Mutating a minibinder against a PIN domain-containing protein

The target is a PIN domain-containing protein from Bacteroidota.

Target sequence: MEKVLIDMDVLLDFFFDTEPFAEHAAQVLNLCEAIKIEGFTTPVIIANTYYLLRKTAKHEIVIDKLNQLLNIIDIVKMDRKVVVRALNSNFKDFEDALQNFSAVENKEIEIILTRNIKDFKNSELAILTPETYLKGKKDSS

Starting binder sequence: MTEAAFRRQAAEALALMPRDSELYRDFKRARRSGDPEEFFEAFRKHWRAGTLTYKVEYLLRRILRQLFPDDGGVLERYMN

The predicted pose of the binder on its target:
């Protein structure tokens, strides 16, 4: 079963209904919900998603929605090694480095799903948009 | 949004809902009535309850956007 890291922008596309990307974000989350793929996020992404959702929804509603999300995706460990690798990396965006090295240090995650492919150009992992990933999945099934 | 398009899209979402659920009953009623406000209230209720799968949530939001095409704040209405 494929293991993927889901970047924050994909989650935000779903929660804020950002077209044209919301459909593909929903399809990725549906694959996780159906246990067709194993999805992951990070503590940093959860925290940032909480604060963005809080601009619109009450605390209790946001907590409930994040708990619902964590019923279908998991969180990668983010420890000292991950942070030190990110600090010493050649990534231009520090948060992207944190996501990348959290996925790399997991050892089983093969793919990062993001709309910001250029931000991950230095990654050793496969970097795909949700749309590209879904097209590849249809062709291989 | 035409009545025919609404009924077709609502039926698509209903096909993915458990037939014995309050979710199914609420949206079947909203589809029958054709009342945009009844559809919105059913969506808000079940969105808050956490009973929507991610596929069903997306399909229902697509309908909401078509029922309220000039309401840039419809997202905010059901989140509150």
């Amino acid at each position: 079963m494929e293991k993927v890291l889901i970047d924050m922008d994909v989650l935000l596309d779903f929660f804020f209904d950002t077209e044209p990307f919301a459909e593909h974000a929903a399809q990725v989350l549906n694959l996780c919900e159906a246990i067709k793929i194993e999805g992951f996020t990070t503590p940093v992404i959860i925290a940032n998603t909480y604060y963005l959702l809080r601009k619109t929804a009450k605390h209790e509603i946001v907590i409930d929605k994040l708990n619902q999300l964590l019923n279908i995706i998991d969180i990668v460990k983010m420890d000292r090694k991950v942070v030190v690798r990110a600090l010493n990396s050649n990534f231009k965006d520090f948060e992207d480095a944190l996501q990348n090295f959290s996925a790399v240090e997991n050892k089983e995650i093969e793919i990062i799903l993001t709309r910001n492919i250029k931000d991950f150009k230095n990654s050793e992992l496969a970097i795909l948009t949700p749309e590209t990933y879904l097209k590849g999945k249809k062709d291989s099934s | 949004m035409t009545e025919a398009a609404f009924r077709r899209q609502a039926a698509e979402a209903l096909a993915l809902m458990p037939r014995d659920s309050e979710l199914y009953r609420d949206f079947k009623r909203a589809r029958r009535s054709g009342d945009p406000e009844e559809f919105f209230e059913a969506f808000r209720k079940h969105w808050r309850a956490g009973t929507l799968t991610y596929k069903v949530e997306y399909l229902l939001r697509r309908i909401l956007r078509q029922l309220f095409p000039d309401d840039g704040g419809v997202l905010e209405r059901y989140m509150n």

All structures here are computed, so every effect on binding is a prediction rather than a measurement.

1. What does L52->M + E76->K + M79->W do to the starting binder? Predicted affinity is about the same. In helix 5, M79 rests against target T56, whereas the larger W79 reaches target F15, L53, A57, I61 and K65. Losses may offset that gain: position 52 gives up its backbone hydrogen bond to target Q68, position 76 leaves target T56, and binder L75 leaves target F16. The start remains the incumbent, the design on which each variant is built until one beats it.

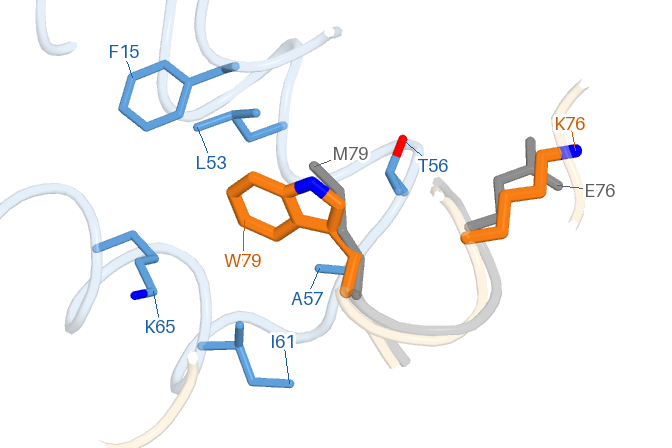
M79->W and E76->K near target F15, L53, T56 and I61, with old side chains gray, new ones orange and target residues blue. Only one of the repeated predictions is pictured each time, with dashes for its possible hydrogen bonds; the text follows the consensus of the predictions, so the two can differ.

2. How does W47->E + E57->M fare? It comes out far behind in the prediction. W47, in helix 3, lies against target I61 and K65, and glutamate trades that packing and a backbone hydrogen bond for a salt bridge to K65. In helix 4, M57 still meets target F14. Either mutation could be responsible, and neither is kept.

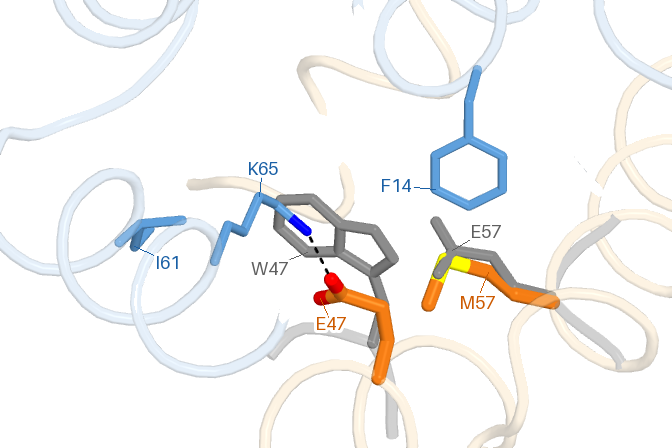
W47->E and E57->M with target F14, I61 and K65.

3. And W47->F + E76->K + M79->W? This variant outperforms the start in silico and becomes the incumbent. F47 releases target I61 but keeps its packing and backbone hydrogen bond with target K65. W79 spreads across a largely nonpolar patch formed by target F15, L53, T56, A57, I61 and K65. K76 only grazes target T56, whose backbone gains a hydrogen bond from binder N80. Since variant 1 also carries K76 and W79, perhaps a smaller ring at 47 lets W79 settle better, though retaining L52 may also matter.

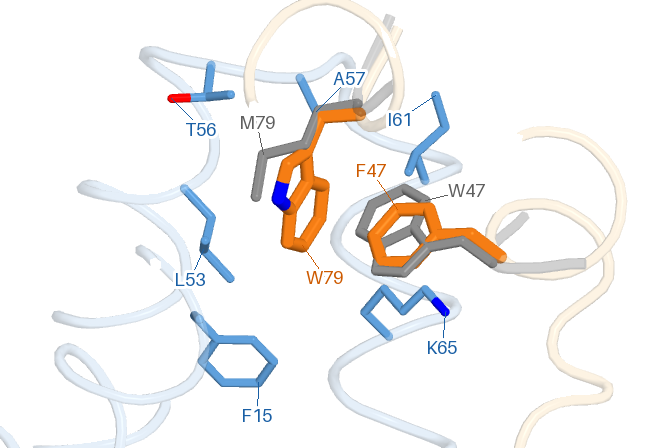
M79->W and W47->F with target F15, L53, I61 and K65.

4. What follows from F47->L + N80->M? Predicted affinity is much lower. L47 loses the ring's hold on target K65, and M80, at the binder's tail, cannot make asparagine's hydrogen bond to the backbone of target T56. Binder L52 and Y54 also part from target Q68. A new salt bridge between binder E57 and target K65 apparently cannot compensate.

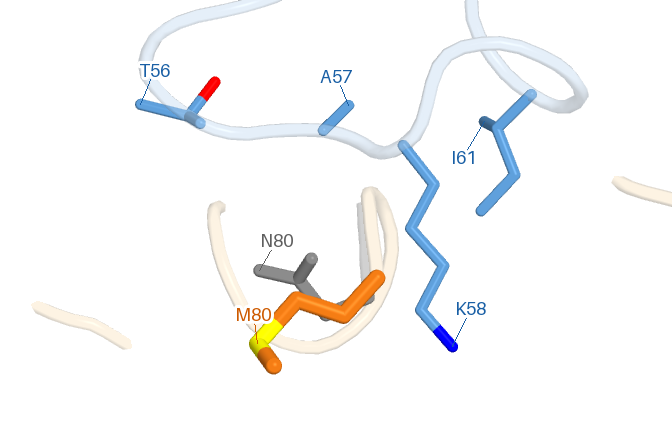
N80->M with target T56, A57, K58 and I61.

5. Where does T53->S + R65->W land? It falls behind the incumbent in the prediction. In the loop before helix 4, serine loses most of threonine's contact with target E33. W65 hydrogen-bonds to target D17 but lacks arginine's salt bridges to target D17 and E19. That acidic patch plausibly prefers a positive charge, although the mutations are not tested separately here.

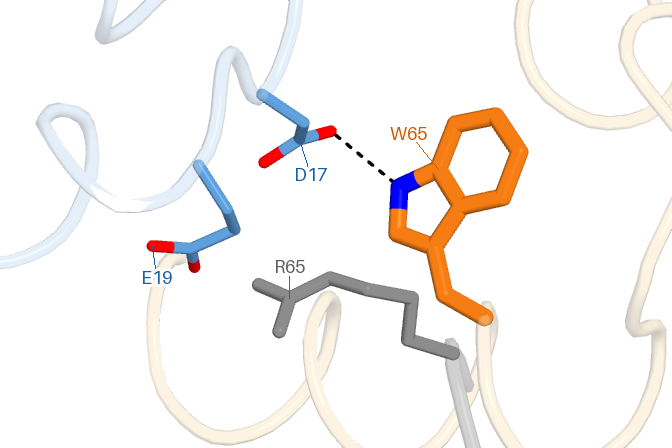
R65->W with target D17 and E19.

6. What about Y54->Q + L75->Y? The variant underperforms badly in silico, and no reliable bound arrangement emerges. In the incumbent, Y54 of helix 4 nestles among target F14, L29, E33, Q68 and I72 and hydrogen-bonds to the backbone of target L69, while L75 touches target F16. Glutamine probably cannot fill the ring's place, but the extra bulk at 75 may contribute.

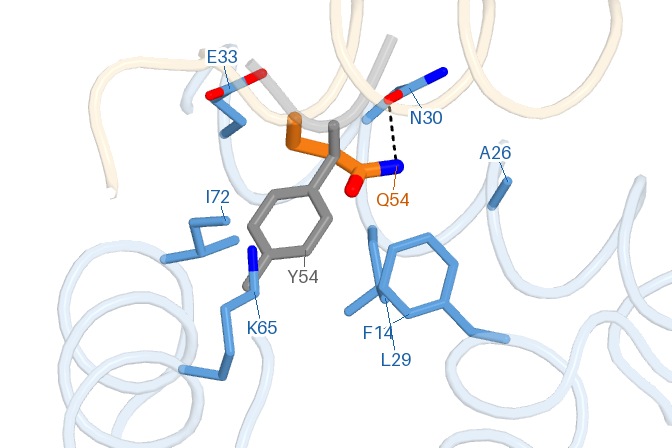
Y54->Q with target F14, L29, E33 and I72.

7. What does E57->L do alone? Predicted affinity decreases sharply. Leucine contacts target F14 just as glutamate does, yet binder L52 and Y54 lose touch with target Q68, and Y54 loses its hydrogen bond to target L69. An aromatic neighbor does not guarantee that a greasier side chain will suit. With target K65 also nearby, this position may need some polarity.

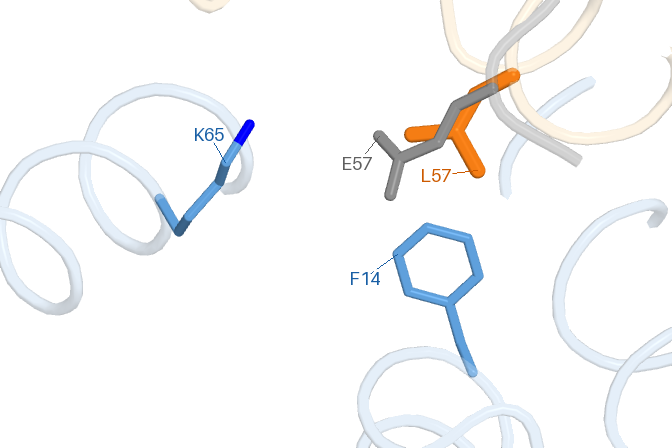
E57->L with target F14 and K65.

8. How does T53->Y + R61->I compare? It comes out well behind in the prediction. R61, in helix 4, lies against target F14, hydrogen-bonds to its backbone and forms a salt bridge with target D17. Isoleucine retains only packing against D17. Y53 scarcely meets target E33, and neighboring Y54 loses its bond to target L69. The cost could arise at either position.

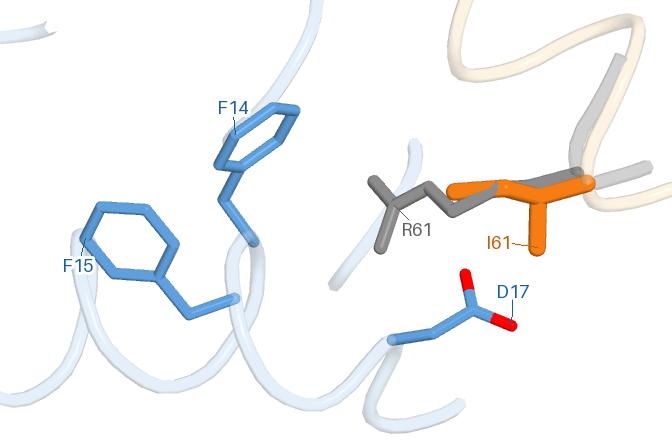
R61->I with target F14, F15 and D17.

9. What happens with Y58->I? Predicted affinity is far lower. From helix 4, tyrosine lies across target E23 and A26 and hydrogen-bonds to target E19. Isoleucine contacts target A26 and N30 and has no hydroxyl to offer. The ring's reach and polar tip seem to matter, since new salt bridges from binder R62 and R65 to target E23 do not rescue the variant.

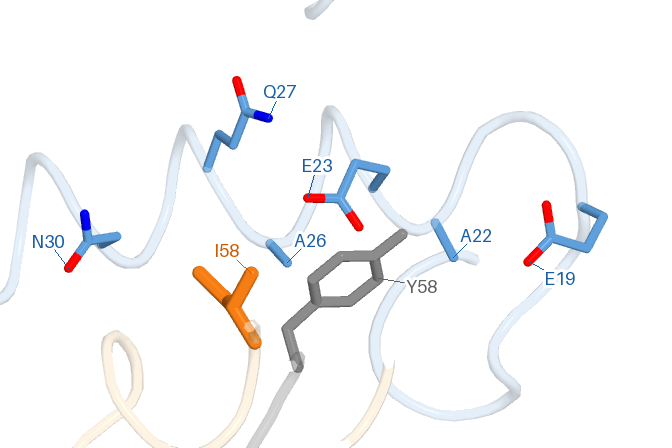
Y58->I with target E19, E23, A26 and N30.

10. Where does F47->W + R61->A + L75->I leave us? It underperforms the incumbent in silico. W47 regains target I61, and I75 touches target D17 as well as F16. Against that, A61 loses arginine's salt bridge and hydrogen bond, and binder Y54 loses its links to target Q68 and L69. The result fits a preference for phenylalanine at 47 when W79 is present, without proving it.

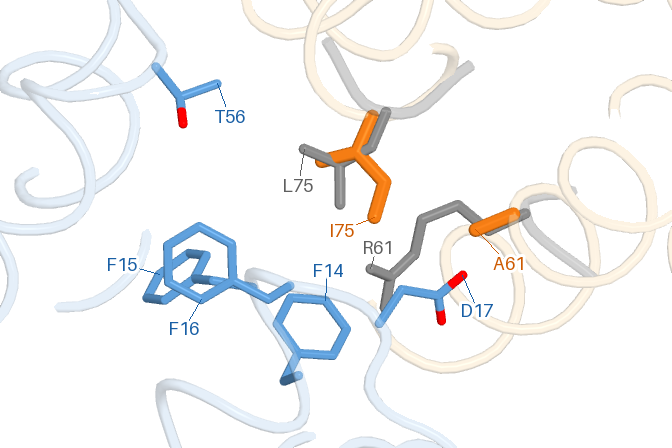
L75->I and R61->A with target F14, F16 and D17.

11. What comes of Y54->L + E57->L? Predicted affinity decreases steeply, and the binder cannot be placed with confidence. Leucine lacks both the ring that tyrosine sets against target F14, L29 and I72 and the hydroxyl that can reach the target backbone. However, E57->L is already costly alone, so the share due to position 54 is unclear.

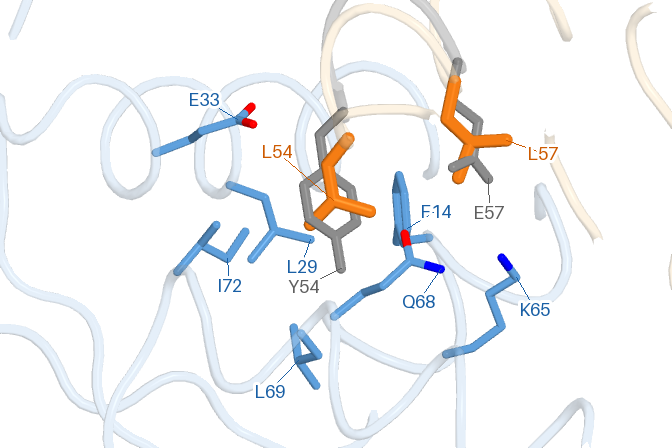
Y54->L and E57->L with target F14, L29, L69 and I72.

12. And K55->L by itself? Predicted affinity increases, making this the incumbent. Both side chains lean from helix 4 onto target N30, while adjacent Y54 shifts its packing from target Q68 to L69. Leucine may cover this spot without the cost of partly burying a charge, and it may help seat the tyrosine.

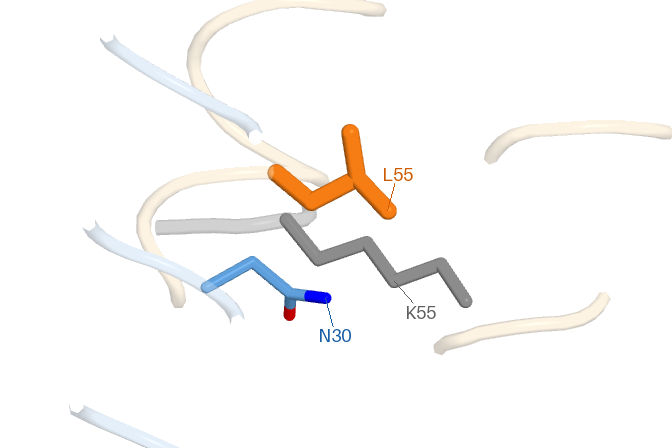
K55->L with target N30.

13. What is the effect of F39->H + L52->M + R61->A? The prediction is roughly level, so the incumbent stays. Position 39 has no lasting contact with the target in either form. M52 loses the backbone hydrogen bond to target Q68, and A61 gives up target F14 and most contact with D17. New contacts may compensate: binder R62 pairs with target E23, and binder L75 and Y78 reach target D17.

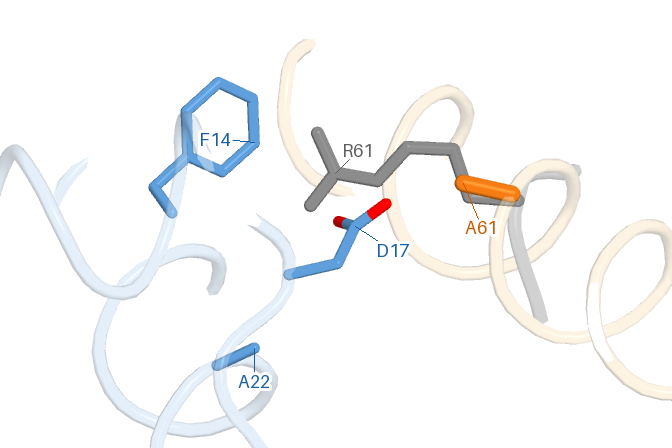
R61->A with target F14, D17 and A22.

14. How does Y54->N + E57->Q + R65->Y turn out? It greatly underperforms in silico, leaving no trustworthy complex to inspect. The mutations remove the ring lodged among target F14, L29, L69 and I72, neutralize position 57, and take away the charge facing target D17 and E19. As in variants 6 and 11, the placement becomes uncertain when Y54 goes, suggesting that it is an anchor.

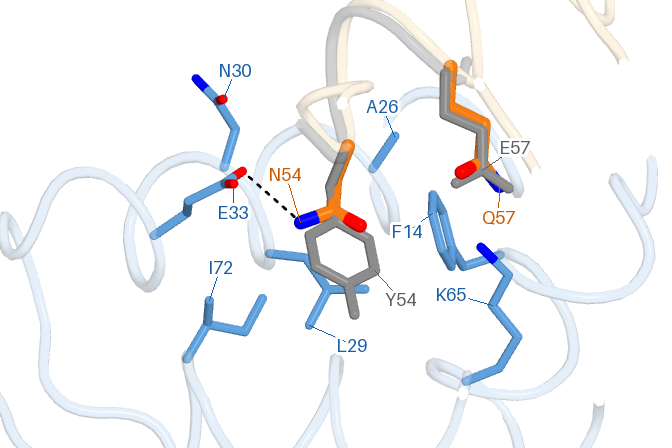
Y54->N and E57->Q with target F14, L29, E33 and I72.

15. What do we get from T53->S + R61->A? Predicted affinity is essentially unchanged, and neither mutation is kept. S53 only brushes target E33, and A61 only brushes target D17. Despite its salt bridge and hydrogen bond, R61 thus looks dispensable, perhaps because those bonds hardly repay the cost of stripping water from charged groups. Variant 8 may therefore suffer more from the side chains it introduces than from those it removes.

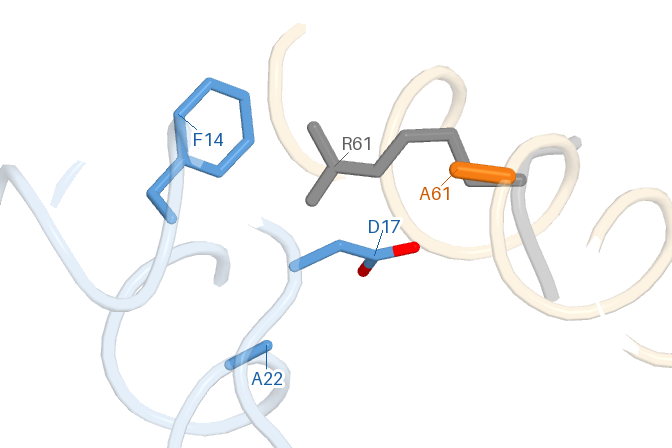
R61->A beside target F14, D17 and A22.

16. What about R48->A + E57->L? The pair finishes far behind in the prediction. Alanine removes the contact between helix 3's R48 and target I61. L57 still touches target F14, but binder Y54 again loses its hydrogen bond to target L69. Because E57->L alone produces a large predicted drop, this says little about R48.

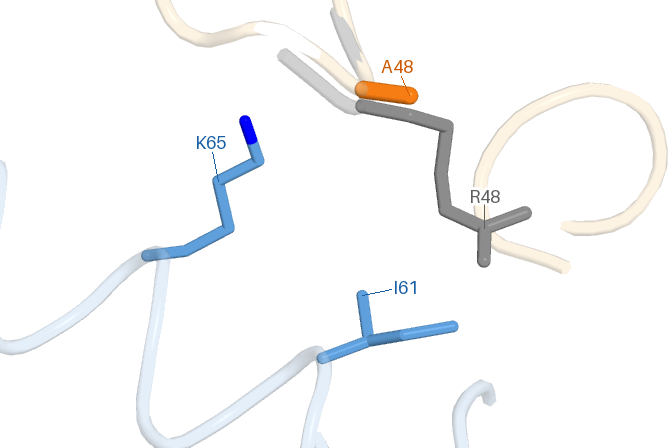
R48->A with target I61 and K65.

17. How does E57->H + R61->A fare? It comes out ahead in the prediction and becomes the incumbent. H57 keeps the contact with target F14, while A61 largely withdraws from the target and binder L52 loses its bond to target Q68. Histidine may suit F14 by offering a ring while staying polar. No other variant carrying R61->A improves, which points toward H57, although that mutation is never isolated.

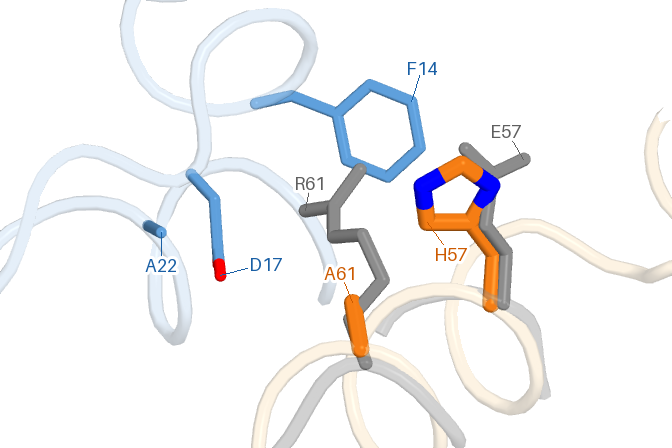
R61->A and E57->H with target F14, D17 and A22.

18. What follows from Y58->R + G73->A + W79->L? Predicted affinity is much lower, with no dependable binding geometry. In the incumbent, Y58 covers target E19, A22, E23 and A26, W79 fills the patch around target F15 and L53, and G73 makes no consistent contact. Losing both rings is the likeliest explanation, though an effect of A73 on helix 5 cannot be excluded.

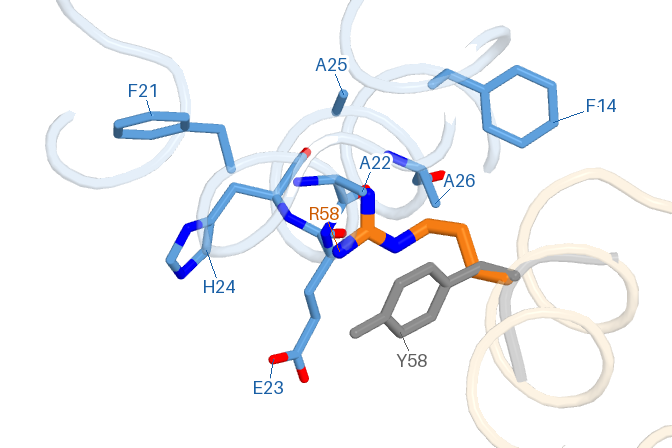
Y58->R laid onto the earlier design's pose, with target F14, A22, E23 and A26.

19. Where does L55->E + N80->Q land? It underperforms by a wide margin in silico. The contacts explain little: E55 even adds a hydrogen bond to target N30, and Q80 preserves the one to target T56, although binder Y54 loses its packing against target L69. A charge at 55 may be unwelcome, as variant 12 suggests, but Q80 could share the blame.

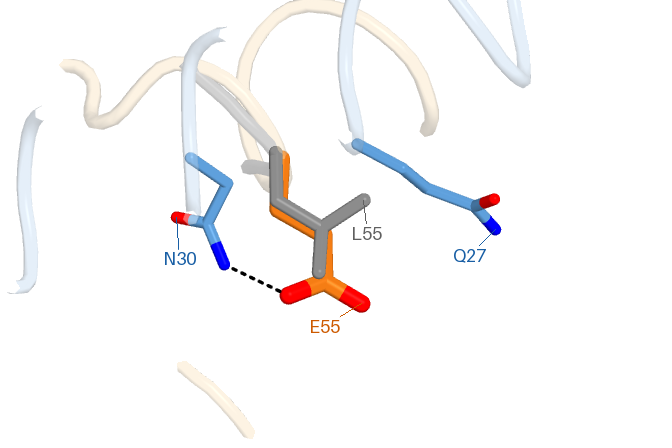
L55->E with target Q27 and N30.

The best design overall is variant 17, which carries W47->F + K55->L + E57->H + R61->A + E76->K + M79->W. Its predicted affinity is far higher than the start's, and its interface is modelled with confidence.

Final binder sequence: MTEAAFRRQAAEALALMPRDSELYRDFKRARRSGDPEEFFEAFRKHFRAGTLTYLVHYLLARILRQLFPDDGGVLKRYWN

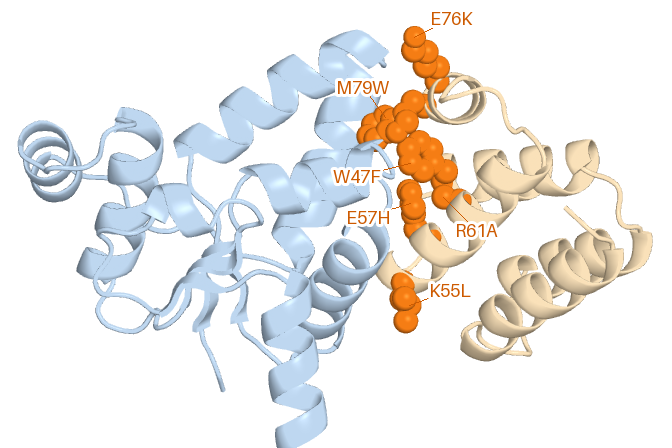
The whole final complex, with the target pale blue, the binder pale orange and side chains that differ from the start as orange spheres.

So what does this target want from a binder? The predictions favor an interface carried by aromatic side chains. Binder Y54 sits among target F14, L29, L69 and I72, Y58 spans target E19, A22, E23 and A26, and each adds a hydrogen bond. Binder W79 covers the patch around target F15, L53 and I61, accompanied by F47 against target K65.

Around these, the predictions favor an uncharged leucine at 55 against target N30 and a polar ring, histidine, at 57 against target F14. More tentatively, they support arginine at 65 facing target D17 and E19, and asparagine at 80 bonding to the backbone of target T56. Alanine suffices at 61.

They disfavor leucine at 57 and isoleucine at 58, each tested alone. On the weaker evidence of combined mutations, they also argue against replacing Y54, removing the ring at 47 or placing glutamate at 55.